# What makes a nanobody fit glucokinase better? A change-by-change walkthrough

Target, glucokinase from Microbacteriaceae: MASVAILVNGLPGSGKSSLARQLGGILGAPVLAKDALKESFGELLPDGDSARLGGIAMDTLWRLAAETEGGVIVDAVLDRSRDLEFARRGLEVAGSPRTVELWCEVPVEVARERFAARQPSRAGVHRDWDAAFEAFQPLALGPVVRVDTSGPVEFEALVLELGSHFL

Starting nanobody (VHH), 121 residues: QVQLVESGGGLVQAGGSLRLSCAASGRTSRIKIAGWFRQAPGKEREFVAVVILNSGITDYAHSVKGRFTISRDNAKNTVYLQMNSLKPEDTAVYYCAVAHGFARKDDFQYWGQGTQVTVSS

Folding the sequences together gives this model.
């Protein structure tokens, strides 16, 4: 069961996956990424419905978090209006950890540009930027720490701020 | 299971220095955070310093900031506390503690037996 969860959240293209990986290395904590699971499931079921596979990936992620002892980092795009009740239930499955949410904050234009640049294979089979992303809000199931990811992240300061919620 | 053994305590004059060591043995590969705590007679145990073993990032209680330095040697499974400019108020039993992941101060899972530090005026 997880005792602590750090939700690394933000718009697609906000740099949340890069931040989550770096933070995991700094803290020595496992990083559970929704997109990595969904990609694996899509390879197994190539004709599977994308939204359904995304839901299965999130359910799997919460169950994996339940197998951890101590802190876990969750890397997923989670919107308050869309995902709040599913995330609340998922955190219960994980062991009702103390939770802090990192909201990776960038101007929408920067997120859109990064999203387009990170998926060059999209020229053949890809999804366009979804305008609905621009209305996404943090879950706020615990303290929300906003992190400017438009430039380099000051990880030592971030870790000390996270410690104020846990240590 | 993890066993922690503190050493390096003793008697020192005010203004002096001591270096505490905490050697970990057992299933140490899952330890992520190590810290030092202290307890003076008749007082509650208090936080002194913490280090994240993977990165070496540290934090300190206000009362010791600038005087005490926590460090680690991951190859030796050992954590240190360098205590400089010691004051009589630093007199306490010092405890090493570790946790497998992020932990609140009250969530440290393994504790040493303590080492006495006495600072004479």

Residues are numbered sequentially along each chain. The structures and the binding outcomes below are all output from a structure prediction model; nothing here was measured in a lab.

Glucokinase is the enzyme that puts a phosphate on glucose. The site combines a greasy surface with a few charges. Target residues Leu27, Val159, Leu160, Leu162 and Phe166 lie on helices, Val4 and Ile6 on strands, and Gly28, Ala29, Glu69 and Gly70 in loops. Glu69 and Glu156 are acidic, while Arg98 is basic.

In the starting nanobody, CDR1 contributes Arg30, in a salt bridge with target Glu69, and Lys32, whose side chain hydrogen-bonds to the backbone of target Gly28. In CDR2, Ile52 rests against Leu27, Asn54 and Ser55 hydrogen-bond to the backbones of Gly25 and Ile26, Ile57 meets Glu156 and Val159, and Asp59 lies against Leu160. In CDR3, Phe102 contacts Leu27, Arg104 sits beside Arg98 and Phe166, and Lys105 touches Leu167.

## 1. Arg30→Pro / Gly101→Phe

This design swaps a CDR1 arginine for proline and a CDR3 glycine for phenylalanine. Predicted binding is stronger than for the starting nanobody, so it becomes the parent sequence.

Arg30 gives up its salt bridge with target Glu69, but the binder's Arg27 now makes one with the same residue, and Pro30 still rests against it. Gly101 had only marginal contact with Gly70 and Gly71; Phe101 reaches Val4, Ile6, Leu27, Ala29 and Gly71. A large aromatic side chain probably suits that mostly nonpolar surface, though the two changes are not separated here.

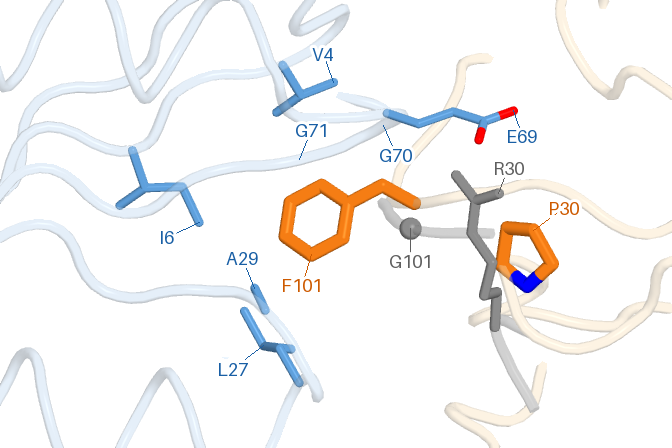
Close-up of Arg30→Pro / Gly101→Phe, with old side chains gray, new ones orange and target residues blue, among them Val4, Ile6, Leu27 and Glu69. The close-ups each come from a single predicted structure, whose polar contacts are dashed; the text counts only contacts that most of the models share.

## 2. Ile52→Ala

The single change here trims a CDR2 isoleucine to alanine. It is predicted to diminish binding severely, and the parent sequence stays as it was.

Ile52 lies against target Leu27, and Ala52 has no steady contact with the target at all. Neighbours shift: Asn54 now touches Leu27 and Ile57 touches Leu160, while Ser55 loses its hydrogen bond to the Ile26 backbone. The likely reason is size, since alanine is too small to fill the space that isoleucine occupied against Leu27.

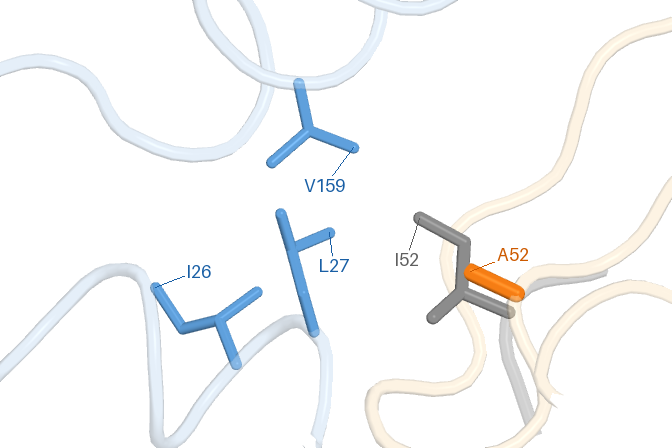
Close-up of Ile52→Ala, with target residues Ile26, Leu27 and Val159.

## 3. Ile57→Tyr / Phe102→Lys / Phe108→Tyr

Three changes arrive together, one in CDR2 and two in CDR3. Predicted binding is far weaker, and the parent sequence is kept.

The model finds no dependable placement for this variant, so there are no new contacts to read. In the parent, Ile57 touches Glu156 and Val159, and Phe102 sits among Leu27, Val159, Leu162, Gly163 and Phe166, while Phe108 has no steady target contact. A charged lysine in the nonpolar surroundings of Phe102 is a plausible problem, but the trio cannot be untangled.

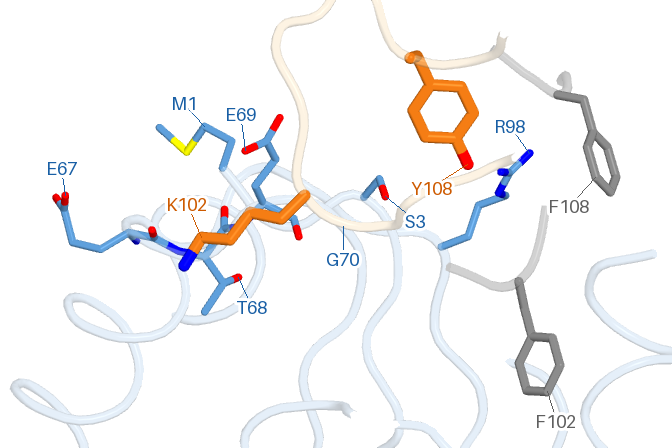
Close-up of Phe102→Lys / Phe108→Tyr, the variant laid onto the earlier design's pose, with target residues including Glu67, Glu69, Gly70 and Arg98.

## 4. Ser55→Arg / Thr58→Arg / Asp59→Asn

This design puts two arginines into CDR2 and turns an aspartate into its uncharged relative, asparagine. Binding is predicted to be much weaker, so none of the three is carried forward.

In the parent sequence, Ser55 hydrogen-bonds to the backbone of target Ile26 and lies against that residue, Thr58 is only marginally in contact with Leu160, and Asp59 rests on Leu160. The variant's own pose is not reliable. An arginine is far bulkier than the serine it replaces beside Ile26, which may be hard to accommodate, but the blame could also lie with either companion.

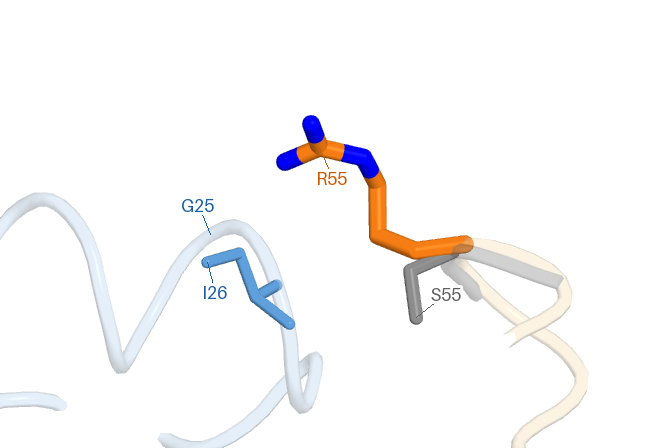
Close-up of Ser55→Arg, with target residues Gly25 and Ile26.

## 5. His100→Tyr

Here a CDR3 histidine becomes tyrosine. Predicted binding is essentially unchanged, and the parent sequence stays in place.

His100 lies against target Glu69 and Gly70. Tyr100 keeps the contact with Glu69 and lets go of Gly70. Both side chains are aromatic and polar, which may be why the exchange costs so little.

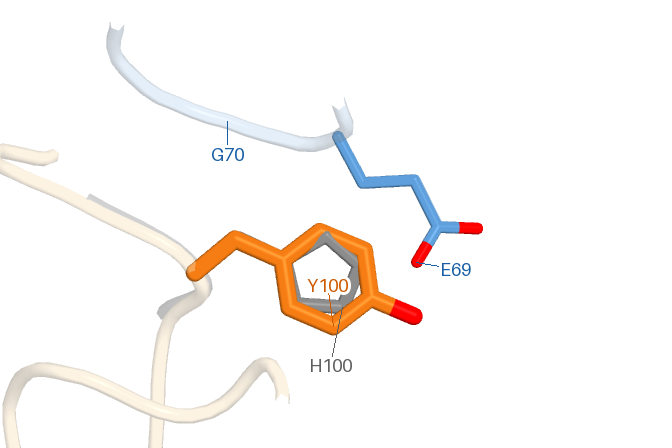
Close-up of His100→Tyr, with target residues Glu69 and Gly70.

## 6. Lys32→Phe / Phe101→Gly

This pair places a phenylalanine in CDR1 and returns CDR3 position 101 to glycine. Predicted binding is weaker, and the parent sequence is retained.

Lys32 loses its side-chain hydrogen bond to the Gly28 backbone, although Phe32 gains broader contact with Gly28, Ala29, Gly70 and Gly71. Gly101 is left with marginal contact to Ser3, Val4, Gly70 and Gly71, where Phe101 had reached Ile6, Leu27 and Ala29 as well. Asn54 also comes to rest on Leu27. The new aromatic ring in CDR1 apparently does not make up for what is lost, though the contacts cannot say which loss matters more.

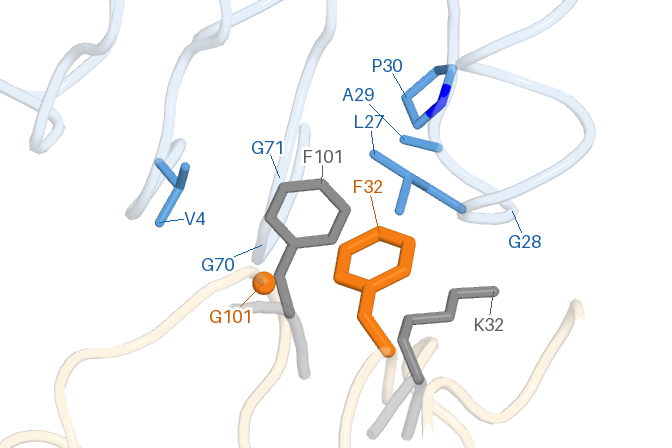
Close-up of Lys32→Phe / Phe101→Gly, with target residues including Val4, Leu27, Gly28 and Gly71.

## 7. Phe102→Thr / Arg104→Lys

Two CDR3 positions change, an aromatic residue to threonine and an arginine to lysine. This is predicted to diminish binding drastically, and the parent sequence carries on.

Phe102 touches Leu27, Val159, Leu162, Gly163 and Phe166 on the target. Arg104 lies against Arg98 and Phe166 despite sharing a positive charge with Arg98, and its backbone hydrogen-bonds to the backbone of Phe166. The model does not settle on a pose for the variant. Threonine is smaller and more polar than phenylalanine, a probable handicap here; whether Lys104 adds to the damage is unknown.

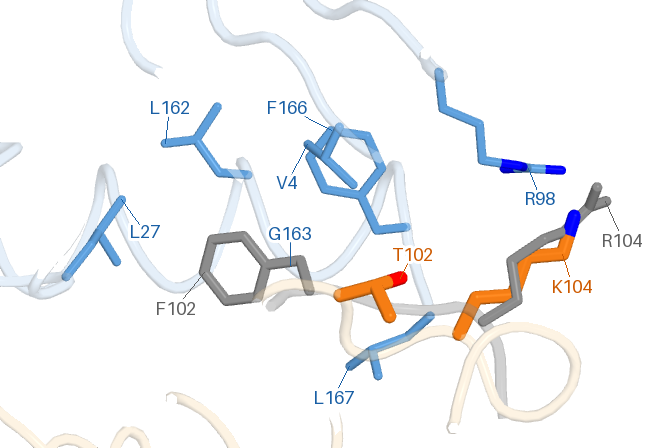
Close-up of Phe102→Thr / Arg104→Lys, with target residues including Leu27, Arg98, Leu162 and Phe166.

## 8. Ile52→Thr / Arg104→Glu

This design shortens Ile52 again, this time to threonine, and reverses the charge at position 104. Predicted binding is far weaker, and the parent sequence remains.

On paper, Glu104 replaces a like charge near target Arg98 with an opposite one. Any such benefit does not show, and the predicted pose is too uncertain to interpret. Since Ile52→Ala alone was already very costly, the smaller, more polar threonine is a reasonable suspect, but the effect of Glu104 stays unresolved.

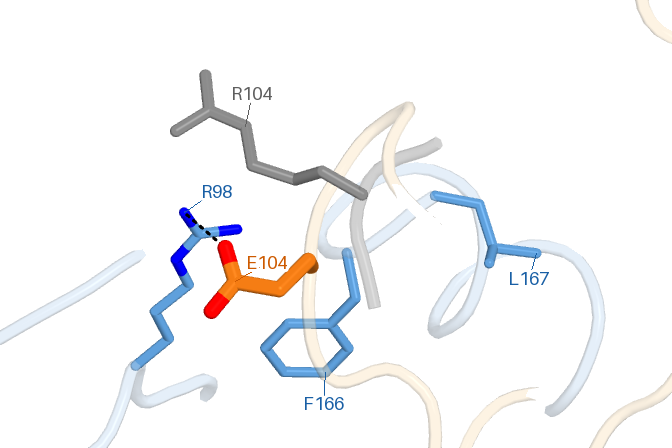
Close-up of Arg104→Glu, with target residues Arg98, Phe166 and Leu167.

## 9. Phe102→Leu

A single change replaces the CDR3 phenylalanine with leucine. Predicted binding is about level with the parent sequence, which is therefore kept.

Leu102 holds on to Leu27, Leu162 and Phe166 and gives up Val159 and Gly163. Leucine is nonpolar and still fairly large, which probably explains why it can stand in. The aromatic ring itself does not seem to be required.

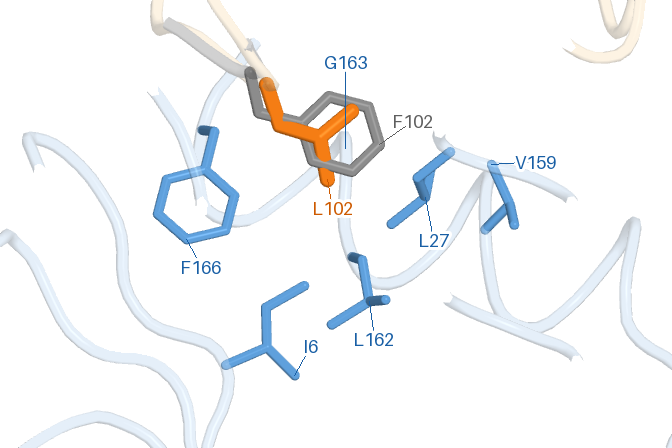
Close-up of Phe102→Leu, with target residues including Leu27, Val159, Leu162 and Phe166.

## 10. Asp59→Glu / Phe102→Pro

Here a CDR2 aspartate is lengthened to glutamate while Phe102 becomes proline. Predicted binding is much weaker, and neither change is adopted.

Asp59 had rested on target Leu160, and Phe102 on the greasy cluster around Leu27 and Phe166. No trustworthy pose emerges to show what replaces those contacts. Proline is nonpolar but smaller than phenylalanine or leucine, so it may fill the cluster poorly; the part played by Glu59 cannot be separated.

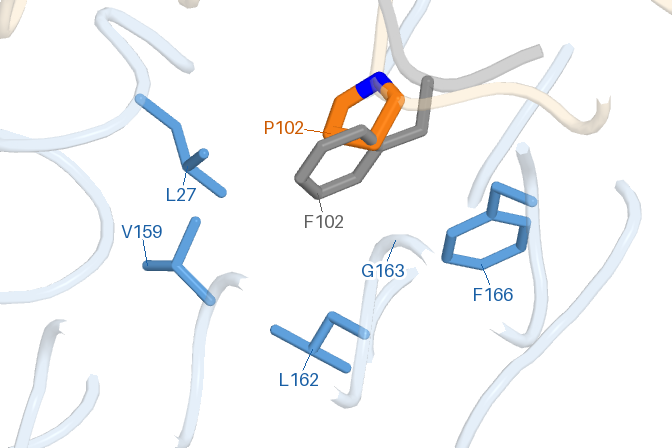
Close-up of Phe102→Pro, with target residues including Leu27, Val159, Leu162 and Phe166.

## 11. Ser55→Ala / Thr58→Ser

Both CDR2 changes make a side chain slightly smaller. The predicted binding barely differs from that of the parent sequence, which stays.

Ala55 cannot make the side-chain hydrogen bond to the Ile26 backbone, yet it still lies against Ile26. Position 58 keeps its marginal contact with Leu160. It seems that a small residue at 55 is enough, and that the hydrogen bond adds little to the prediction.

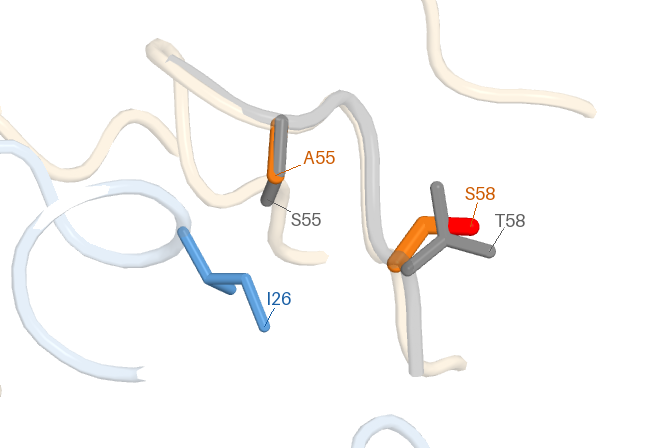
Close-up of Ser55→Ala / Thr58→Ser, with target residue Ile26.

## 12. Asn54→Ser / Ser55→Phe

Next, two neighbours in CDR2 change, one to a shorter polar residue and one to a large aromatic. Binding is predicted to be far weaker, and the parent sequence holds.

Asn54 hydrogen-bonds through its side chain to the backbone of target Gly25 and touches Gly28; Ser55 meets Ile26. The variant has no reliable pose of its own. Phenylalanine is much larger than the serine or alanine that position 55 accepts, so crowding is a fair guess, with the loss of Asn54 as a possible second cause.

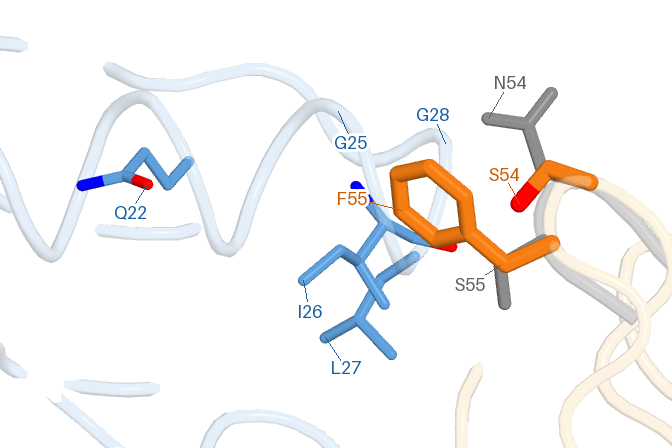
Close-up of Asn54→Ser / Ser55→Phe, the variant laid onto the earlier design's pose, with target residues including Gly25, Ile26, Leu27 and Gly28.

## 13. His100→Tyr / Lys105→Arg / Phe108→Trp

Three CDR3 changes come together, each to a chemically related residue. Predicted binding is stronger, and this design becomes the new parent sequence.

The contacts do not explain the gain. Tyr100 touches Glu69 but not Gly70, positions 105 and 108 have no steady target contact before or after, and the binder's Asp107 even loses a salt bridge with target Arg98. His100→Tyr alone made no real difference earlier, so the improvement probably depends on the other two changes or on the combination.

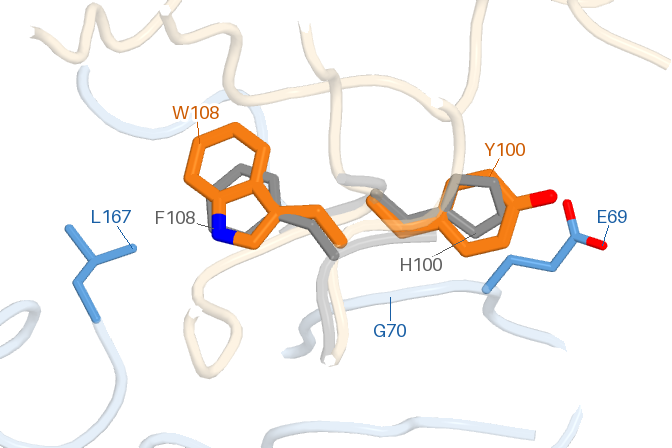
Close-up of His100→Tyr / Phe108→Trp, with target residues Glu69, Gly70 and Leu167.

## 14. Ala103→Ser

One small CDR3 residue replaces another. The change is predicted to boost binding, and Ser103 joins the parent sequence.

Ala103 only grazes target Phe166 and Leu167; Ser103 does the same and comes marginally near Arg98 too. Serine is polar and hardly larger than alanine, which may suit a spot beside a charged residue, but contacts this thin do not really account for the gain.

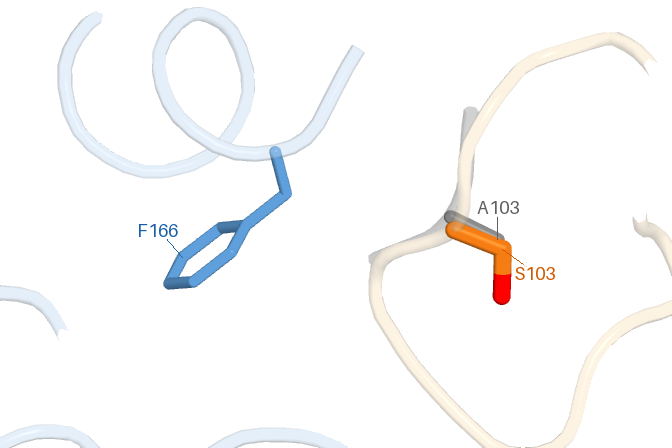
Close-up of Ala103→Ser, with target residue Phe166.

## 15. Ile57→Phe / Phe101→Leu / Ser103→Ile

This design alters one CDR2 and two CDR3 positions, all to nonpolar residues. Predicted binding is far weaker, and the parent sequence is unchanged.

The whole pose shifts. Phe57 keeps Glu156 but loses Val159, Leu101 touches Ile6, Leu27, Gly71 and Val72, and Ile103 moves onto Val4, Thr99 and Val100. Pro30, Ile33 and Phe37 pick up contacts with Glu69, Leu27 and Leu167, respectively. Meanwhile Ser55 loses its hydrogen bond to Ile26, Tyr100 leaves Glu69 and Phe102 leaves Leu27. Bulky Ile103 may help displace the loop, but no single change can be blamed.

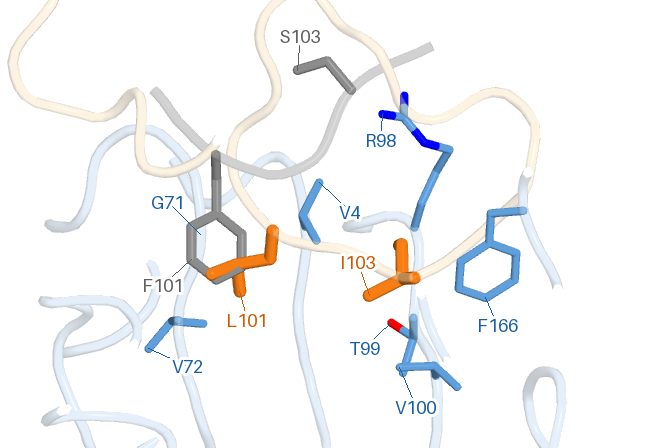
Close-up of Phe101→Leu / Ser103→Ile, with target residues including Val4, Gly71, Arg98 and Phe166.

## 16. Arg27→Tyr

The last change swaps a CDR1 arginine for tyrosine. Predicted binding is far weaker, so Arg27 stays.

Arg27 forms the salt bridge with target Glu69, whereas Tyr27 has no steady target contact. Arg104 also loses its contact with Leu167. Tyrosine carries no positive charge to pair with Glu69, which is the likeliest reason for the drop.

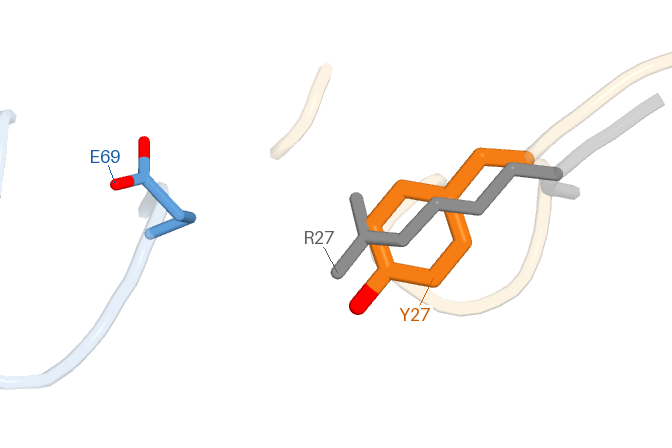
Close-up of Arg27→Tyr, with target residue Glu69.

## The best design, and what this target wants

The overall best is the parent sequence as it stood after Ala103→Ser, with Pro30, Tyr100, Phe101, Ser103, Arg105 and Trp108 in place of the starting residues. Its predicted binding is far stronger than the starting nanobody's.

Final sequence: QVQLVESGGGLVQAGGSLRLSCAASGRTSPIKIAGWFRQAPGKEREFVAVVILNSGITDYAHSVKGRFTISRDNAKNTVYLQMNSLKPEDTAVYYCAVAYFFSRRDDWQYWGQGTQVTVSS

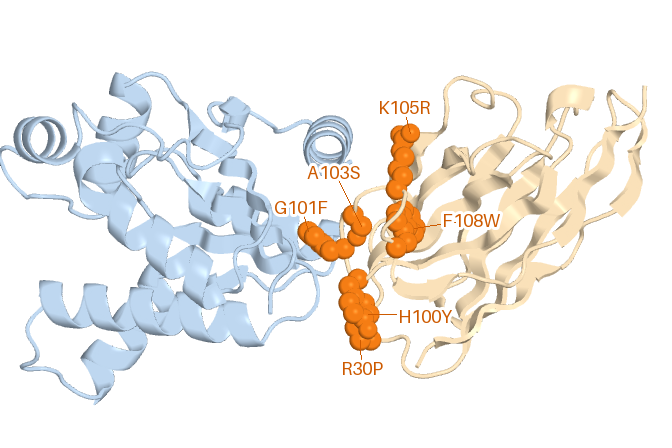
The whole final complex, target pale blue and binder pale orange, with the side chains that differ from the start shown as orange spheres.

The predictions favor a binder that covers the greasy surface and answers target Glu69 with a positive charge. Arg27 fills the second role, and losing it alone is very costly. Position 52 needs a side chain with the bulk of isoleucine against Leu27; alanine fails by itself. Position 102 wants a sizeable nonpolar residue, phenylalanine or leucine, while lysine, threonine and proline appear only in failing combinations.

Phenylalanine at 101 looks useful over Val4, Ile6 and Leu27, though it was always changed alongside something else. Position 55 should stay small, since serine and alanine do equally well and the designs with arginine or phenylalanine there fail. Serine at 103 gives a gain of its own. Tyrosine at 100 is harmless, and the benefit of Arg105 and Trp108 is visible only as part of a set.

Keeping Lys32, Asn54, Ile57, Asp59 and Arg104 is the cautious choice: each touches the target, but each was altered only in company, so their individual worth remains open. The things to avoid are shrinking the nonpolar anchors, crowding position 55, and removing the charge that faces Glu69.